# Side-chain changes in a minibinder against a Streptomyces BN159_2729 family protein

The site on this Streptomyces BN159_2729 family protein presents a mixed chemical problem. A binder must cover nonpolar side chains on a set of strands and a proline-containing loop, while accommodating nearby arginines and exposed backbone groups.

Target sequence: MSTERELTELEQQAIAWDRTCARARAVAATIREHAADQPVVKTVRPDRDRVLVALHVTDQAQWAEWSRYFGIEHVTEQPLPYAVCGEGYRDGVRVSVVAYDVPQVRARATALAARPYLLDGIVYDLALPQRDKDGDSWFFQGERREDGMPLLSMDGRPERCTLANLVTQVGPLTSVTTTSTPVTRKGGEAA

Starting minibinder, 63 residues: MVDVDDFSDEKLSKIRANFNKYLKENGAGKILTVEDLAEIFEDLDLTEEEIKDVGIWLYYFLR

Structure prediction before any mutation:
């Protein structure tokens, strides 16, 4: 250990870089532990000062879950139309994510929705109840803010919340599908 | 996803050479379908899945 001289600027930069790369390796290990045995996560690789992640999603719920986990706010869908790529962070380390099939999954969700609404890359079917992370259901009653943002309420409650605020505060939201189509009943459930 | 570290150095060199040749001839701004990528790398015996992964690595992970 050399404690008798000051480190040069180059030596200080090299030490700082090594620490940065070590943080990326540690974060990659944490991500691998969180993702263990989940087939949607195909690759987690430290790459110098960042972590590279590849996902193969089969539905929007998987993409919403992992997008939230990495804190991804913006995605790039060009020039490769079969994936989206986004930047996120964990523990101060940049995470570069590619998510295969997101465009196709979103297109399928749009085609199947009776009343599709796109918010932050996720398609919601406003004709269905939306279940939050706590198990509560939210319903679109036809009201929108001036900018078109849907307003939802819990059953029997007068309070209206924007879809965006619900996703942020109690998301992810999952559209609830019923199987009671043969019986027509009056109720809050979208039979 | 194919890990590019699994390719030999010779194969990686050919991938980069073919891609750079394509860019020199066509420019960098074109949207690249899987068929476009398959044509760029047709002499490298890549599966469709490998071609998709290579496209991601070339555009997003290697730069």
């Amino acid at each position: 250990m050399s404690t008798e001289r000051e480190l040069t600027e180059l030596e200080q930069q090299a030490i700082a870089w090594d620490r940065t790369c070590a943080r990326a390796r540690a974060v990659a290990a944490t991500i691998r532990e969180h993702a263990a045995d989940q087939p949607v996560v195909k690759t987690v690789r430290p790459d110098r000062d960042r972590v590279l992640v590849a996902l193969h999603v089969t539905d929007q719920a998987q993409w919403a879950e992992w997008s939230r986990y990495f804190g991804i706010e913006h995605v790039t869908e060009q020039p490769l139309p079969y994936a989206v790529c986004g930047e996120g962070y964990r523990d101060g380390v940049r995470v570069s994510v590619v998510a295969y099939d997101v465009p196709q999954v979103r297109a399928r969700a749009t085609a199947l929705a009776a009343r599709p609404y796109l918010l932050d890359g996720i398609v919601y079917d406003l004709a269905l109840p939306q279940r939050d992370k706590d198990g509560d259901s939210w319903f679109f009653q036809g009201e929108r803010r001036e900018d078109g943002m849907p307003l939802l309420s819990m059953d029997g409650r007068p309070e209206r919340c924007t879809l965006a605020n619900l996703v942020t505060q109690v998301g992810p939201l999952t559209s609830v599908t019923t199987t009671s189509t043969p019986v027509t009943r009056k109720g809050g459930e979208a039979a | 996803m194919v890990d590019v570290d699994d390719f030999s150095d010779e194969k990686l060199s050919k991938i980069r050479a073919n891609f750079n040749k394509y860019l020199k001839e066509n420019g960098a701004g074109k949207i690249l379908t899987v068929e476009d990528l398959a044509e760029i790398f047709e002499d490298l015996d890549l599966t469709e899945e490998e071609i998709k992964d290579v496209g991601i690595w070339l555009y997003y992970f290697l730069r």

All structures and effects described here come from computation, and none is measured experimentally.

In the starting model, the binder's third helix lays I56, Y59, Y60 and F61 across a target surface that includes L52, L80, V98 and Y100. Binder I31 and L32 follow the target loop from P79 to P81, while binder V34, L37 and K52 gather around target Y82. Binder D3 and D5 form salt bridges with target R45. Each mutant is built on, and compared with, the incumbent, meaning the best design so far.

## M1I+K52R

Predicted binding is weaker with M1I+K52R, so the starting design stays. Binder M1, at the N-terminus, rests against target A54 and Y100, and K52 in helix 3 lies against target Y82 and hydrogen-bonds to it through the backbone. The mutant cannot be placed reliably on the target. Both changes preserve general chemistry but alter shape, and either could be responsible.

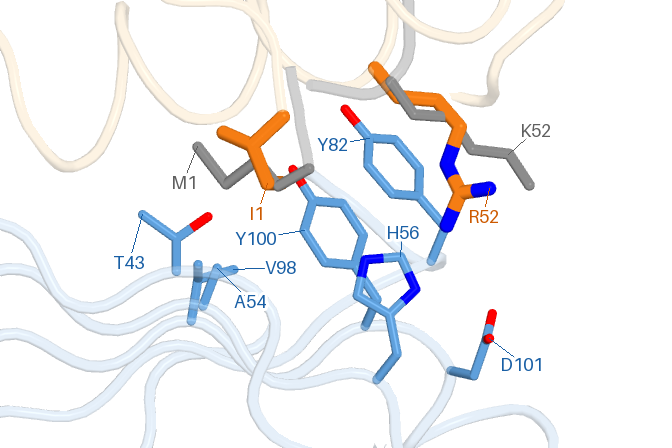
M1I+K52R near target A54, Y82 and Y100, with old side chains in gray, new ones in orange and target residues in blue. In every panel, a dashed line is a polar contact in that particular model; only those that persist from model to model count as bonds in the text.

## I56V

I56V strengthens predicted binding and becomes the incumbent. In helix 3, isoleucine contacts target Y82, V98 and Y100. Valine, one carbon smaller, keeps V98 and Y100 but gives up Y82, and binder I31 loses its contact with target P79. The gain despite these losses suggests that a smaller side chain lets the helix sit more comfortably.

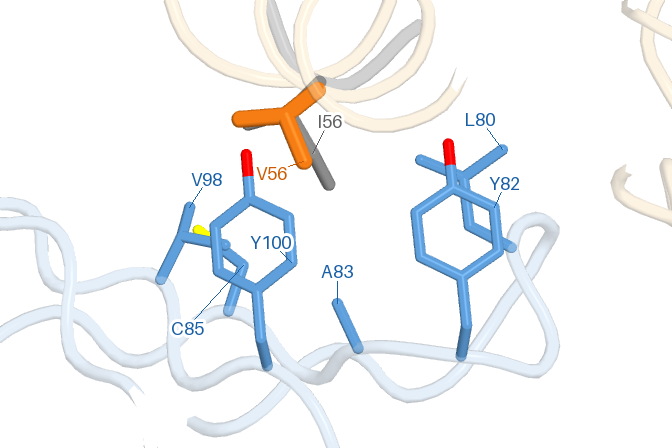
I56V among target L80, Y82, V98 and Y100.

## W57Q

W57Q gives weaker predicted binding and is dropped. Although this helix 3 tryptophan meets target R45 and L52 in the starting model, it has no persistent contact in the incumbent, and glutamine only grazes R45. The contacts do not explain the loss.

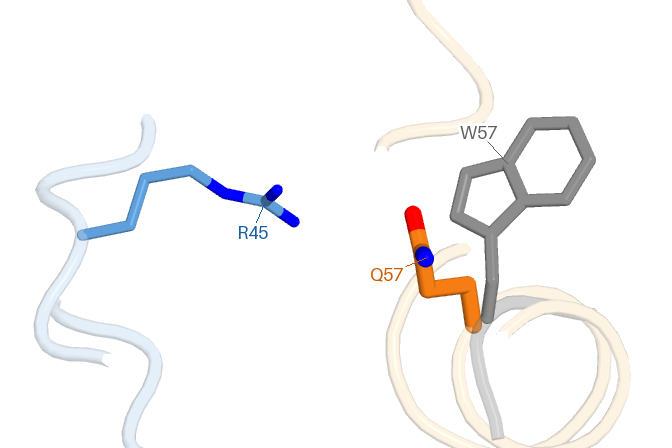
W57Q beside target R45.

## D3E+V34N

With D3E+V34N, predicted binding is essentially unchanged, and the incumbent stands. In the N-terminal loop, glutamate preserves the packing and salt bridge that aspartate makes with target R45. The polar asparagine in helix 2 loses valine's contact with target Y82. Meanwhile, binder Y60 gains contacts with target Q78 and A83, including a hydrogen bond to the A83 backbone, which may offset that loss.

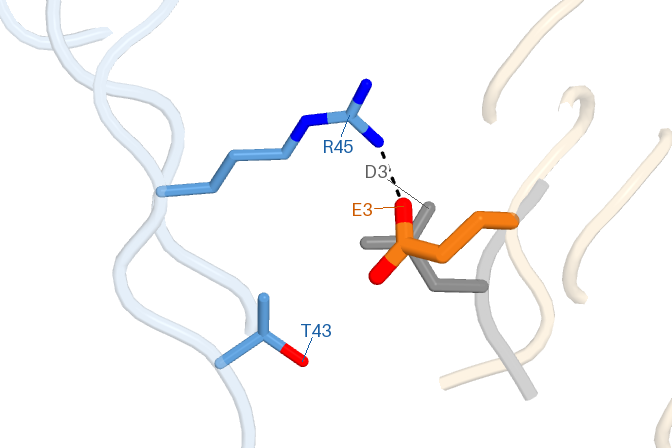
D3E near target T43 and R45.

## D3S+V56L

D3S+V56L makes predicted binding much weaker and is rejected. Binder D3 pairs with target R45 and V56 fits against target V98 and Y100, whereas the mutant has no dependable docked arrangement. Serine removes a charge, and leucine adds bulk and moves the branch point where a smaller residue has helped. Either may contribute.

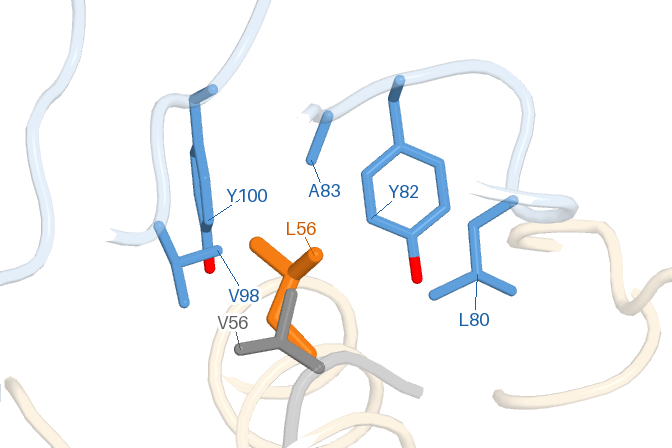
V56L with target L80, Y82, V98 and Y100.

## I31W+T33V

The loop mutant I31W+T33V is predicted to bind more weakly and is not kept. Binder I31 contacts target P81, while tryptophan lies against Q78 and P79 instead. Valine at binder position 33 turns threonine's marginal contact with P81 into firmer packing. Extra nonpolar surface along this target loop is apparently not enough to help.

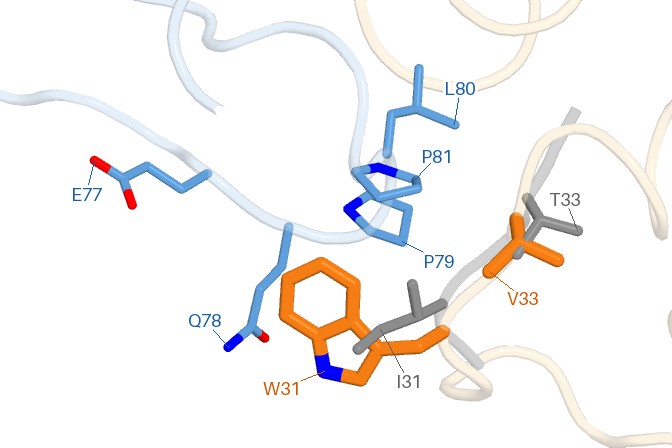
I31W+T33V along the target loop from E77 to P81.

## E42S

E42S leaves predicted binding about where it was, and the incumbent remains. Neither glutamate nor serine at this binder loop position makes a lasting contact with the target, which is consistent with the charge mattering little.

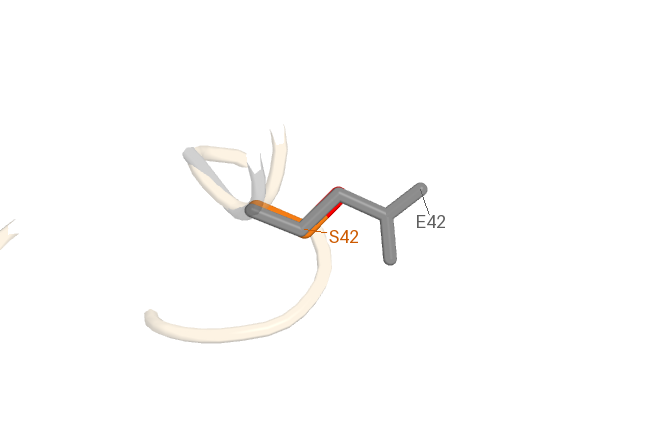
E42S, with no target residue close enough to be drawn.

## K52Y+Y60F

Predicted binding is far weaker for K52Y+Y60F, which is discarded. In the incumbent, K52 engages target Y82, while Y60 contacts target P79, L80, C85 and V98 and hydrogen-bonds to the Q78 backbone. The mutant replaces a flexible cation with a ring and removes a hydroxyl, both in helix 3. Its placement is too uncertain to show which contacts fail.

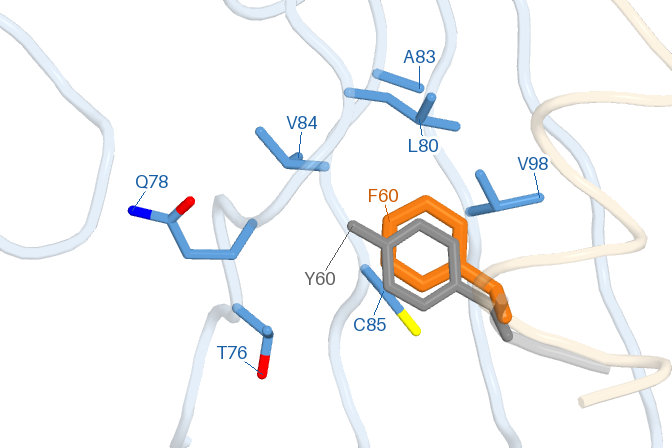
Y60F near target Q78, L80, C85 and V98.

## D5G+K52E

D5G+K52E also weakens predicted binding sharply, and the incumbent holds. No reliable complex emerges to compare with the original contacts of binder D5 with target R45 and binder K52 with target Y82. Glycine removes a salt-bridging group, and glutamate reverses a charge. Every mutant that replaces K52 fares worse, which implicates the lysine, although none changes it alone.

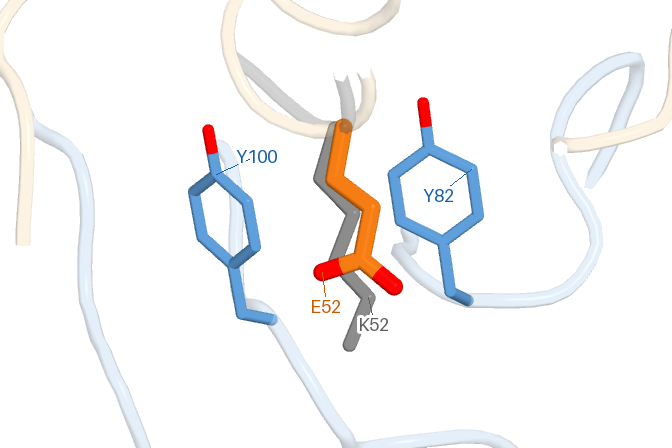
K52E beside target Y82 and Y100.

## V56L+F61L

Much weaker predicted binding follows from V56L+F61L, so it is set aside. In helix 3, V56 meets target V98 and Y100, and F61 meets target L52 and V98 while its backbone hydrogen-bonds to target R50. The mutant's position on the target is unresolved. It shares V56L with another strongly weakened mutant, suggesting that leucine fits poorly at 56.

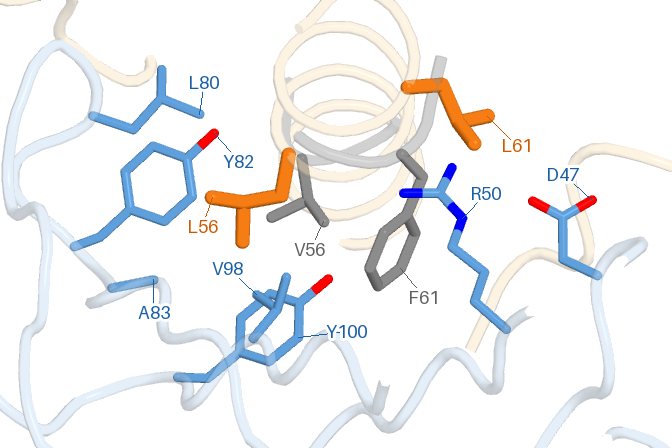
V56L+F61L with target R50, L80, V98 and Y100.

## D5E+Y60F

D5E+Y60F has no clear effect on predicted binding and is not carried forward. Glutamate only brushes target R45, losing aspartate's salt bridge. Phenylalanine cannot make tyrosine's hydrogen bond to the target Q78 backbone, but it retains L80, C85 and V98 and exchanges P79 for T76. Both polar interactions seem dispensable here, which casts more suspicion on the K52 changes in the earlier pairs.

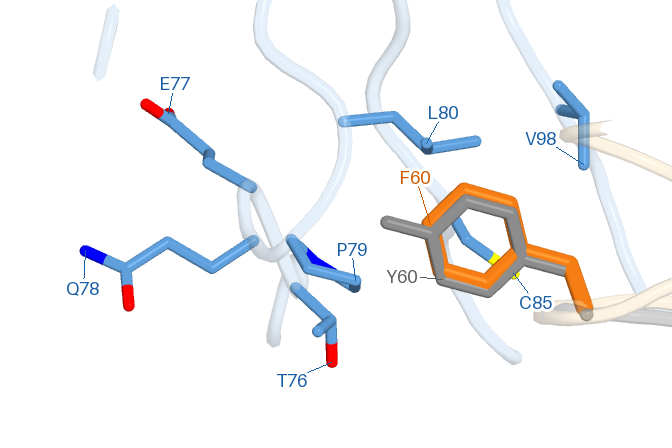
Y60F among target T76, L80, C85 and V98.

## M1E+I51W

Predicted binding holds level with M1E+I51W, leaving the incumbent in place. Before and after, binder residue 1 only skims target K42, and residue 51 in helix 3 only skims target Y82. Both appear peripheral in this model. Elsewhere, binder V34 loses Y82, while binder Y60 gains packing with target Q78 and A83 and a hydrogen bond to the A83 backbone.

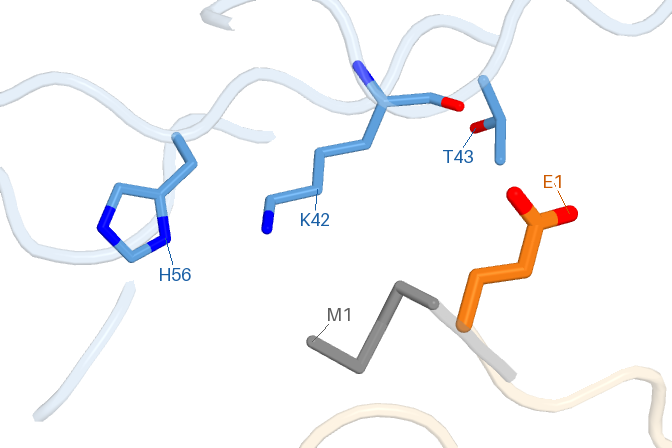
M1E near target K42, T43 and H56.

## K30S+Y60F

For K30S+Y60F, predicted binding is weaker, and neither change is kept. Lysine and serine at binder loop position 30 both make only glancing contact with target P79. F60 stays against target L80, C85 and V98 but loses P79 and the Q78 hydrogen bond, this time without gaining T76. Since Y60F is tolerated alongside D5E, the missing hydroxyl alone is an incomplete explanation.

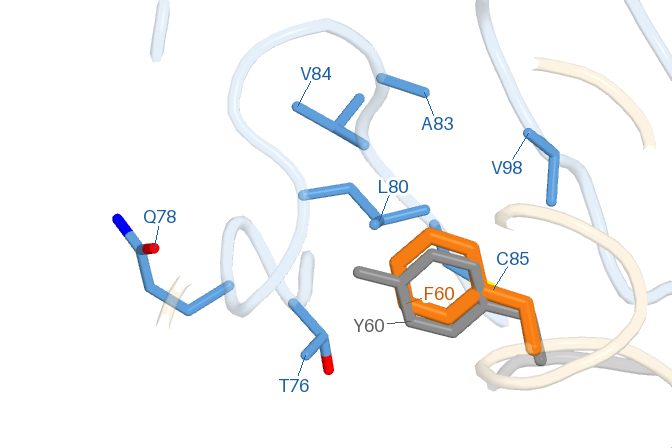
Y60F with target Q78, L80, A83, C85 and V98.

## D5F+I31L

D5F+I31L roughly matches the incumbent in predicted binding and does not replace it. Phenylalanine trades the salt bridge with target R45 for packing against the same arginine. Leucine keeps isoleucine's contact with target P81 and adds P79, and binder F61 gains target S96. These contacts may compensate for the lost charge pair, or that pair may contribute little.

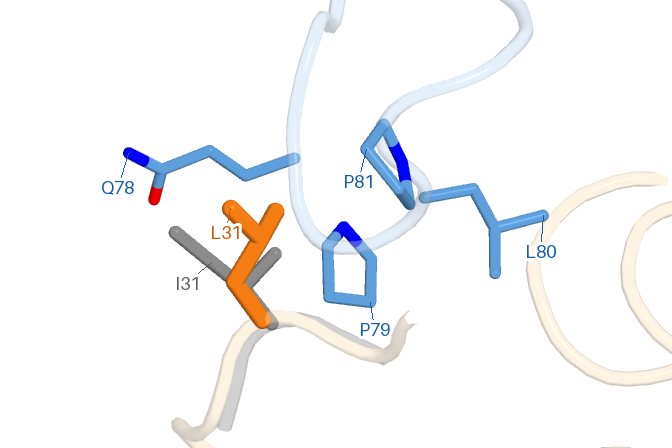
I31L beside target P79, L80 and P81.

## L32I+L62P

Little changes in predicted binding with L32I+L62P, and the incumbent is retained. Isoleucine preserves the binder loop's backbone-to-backbone hydrogen bond with target P79 and adds packing there. Near the C-terminus, neither L62 nor proline holds a target contact. Binder Y60 loses target V98 and binder F61 loses its hydrogen bond to target R50, with no evident net cost.

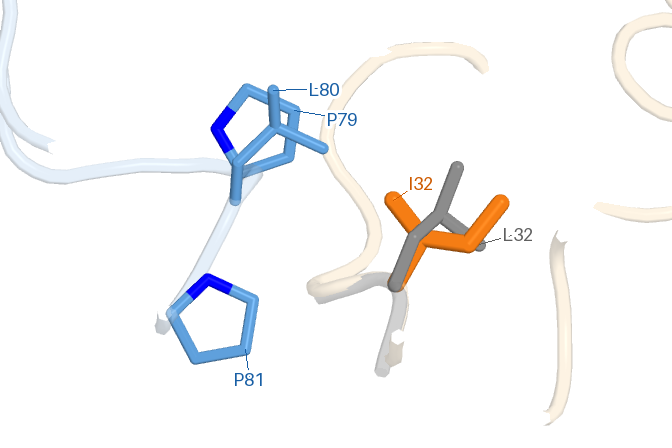
L32I next to target P79, L80 and P81.

## L32K+F61L

L32K+F61L makes predicted binding much stronger, and both changes join I56V in the new incumbent. Lysine loses the backbone hydrogen bond to target P79 and only brushes P81. L61 keeps phenylalanine's contacts with target L52 and V98 and the backbone hydrogen bond to R50. Binder Y60 gains packing with target Q78 and hydrogen bonds to the L80 and A83 backbones, although it loses V98, and binder I31 loses target P81.

The smaller residue at 61 may let its neighbor Y60 settle against the target backbone, but neither change is tested alone. The result does reinforce V56L as the likelier liability in V56L+F61L.

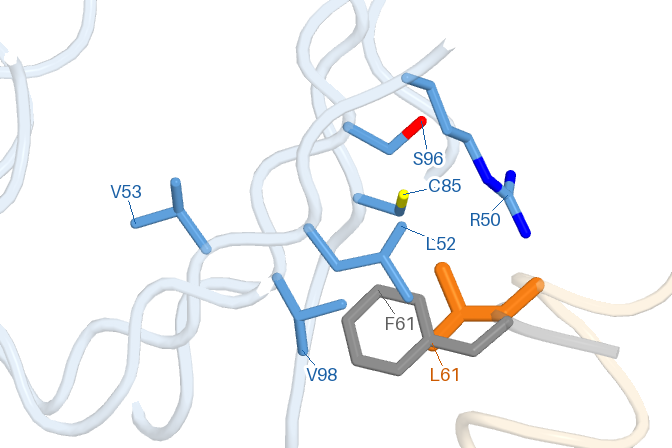
F61L among target R50, L52, S96 and V98.

## G55F

With G55F, predicted binding is far weaker, so glycine stays. This helix 3 glycine lies just within reach of target L80 and Y82. Phenylalanine presses against L80, but binder Y59 loses target P79 and L80, and binder Y60 loses its hydrogen bond to the L80 backbone. The ring probably acts as a wedge between the helix and the target loop.

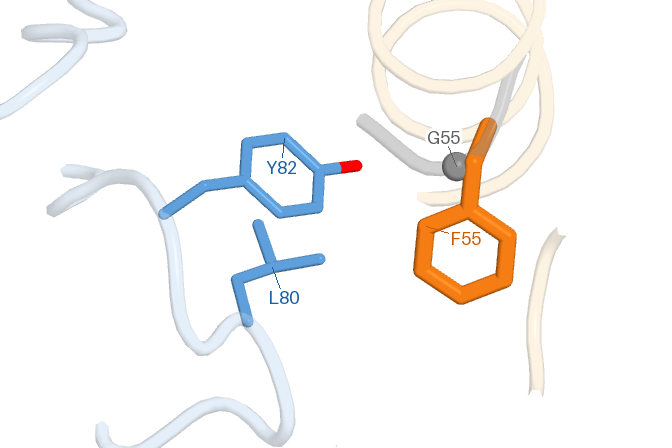
G55F beside target L80 and Y82.

## K32L+Y59V

K32L+Y59V yields stronger predicted binding and becomes the incumbent. Restoring leucine recovers the backbone hydrogen bond with target P79 and brings packing against L80. In helix 3, valine maintains tyrosine's contacts with target P79 and L80 with much less bulk. Binder I31 gains target Q78 and P79, and the backbone of binder M1 hydrogen-bonds to target T43. A closer fit around the target loop is plausible, though the credit cannot be divided between the changes.

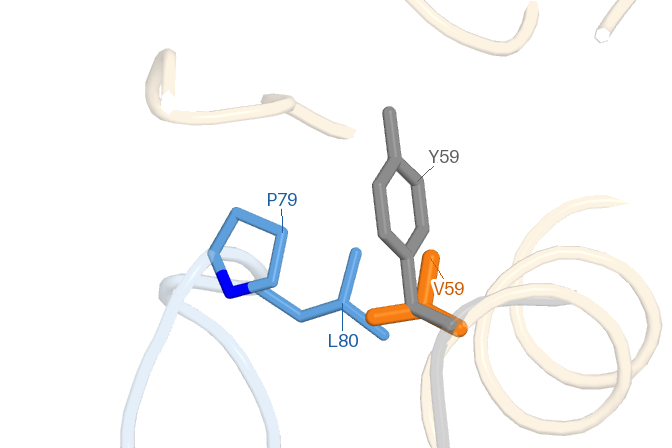
Y59V next to target P79 and L80.

## I56V+Y59V+F61L

The best design overall carries I56V+Y59V+F61L, with position 32 back at its original leucine. Its predicted binding is much stronger than that of the start, and its interface is modelled with confidence.

Final sequence: MVDVDDFSDEKLSKIRANFNKYLKENGAGKILTVEDLAEIFEDLDLTEEEIKDVGVWLVYLLR

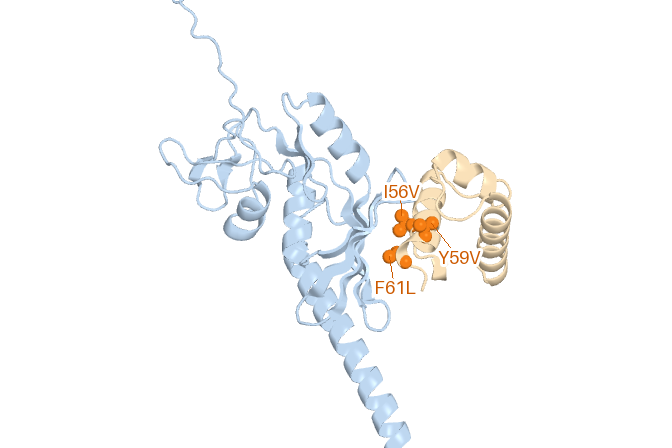
The whole final complex, with the target in pale blue, the binder in pale orange and the side chains of I56V+Y59V+F61L as orange spheres.

## What the target wants from a binder

The predictions favor a helix with compact nonpolar side chains around one aromatic residue. Binder V56 covers target L80, V98 and Y100, binder V59 meets target P79 and L80, and binder L61 meets target L52 and V98. Among them, Y60 rests against target residues including L80 and C85 and hydrogen-bonds to the L80 and A83 backbones. No mutant with phenylalanine there improves on its incumbent.

Around this core, the favored design has aliphatic I31 and L32 along the target's proline-containing loop, and V34, L37 and K52 against target Y82. Binder D53 hydrogen-bonds to target Y100, and binder R63 pairs with target D49 despite the like charges of R48 and R50 nearby, though neither position is varied. The salt bridge from binder D5 appears optional.

The predictions argue most directly against a bulky ring in place of binder G55, and also against glutamine in place of W57. Paired changes further suggest avoiding leucine at 56, replacement of K52 and the combination I31W+T33V.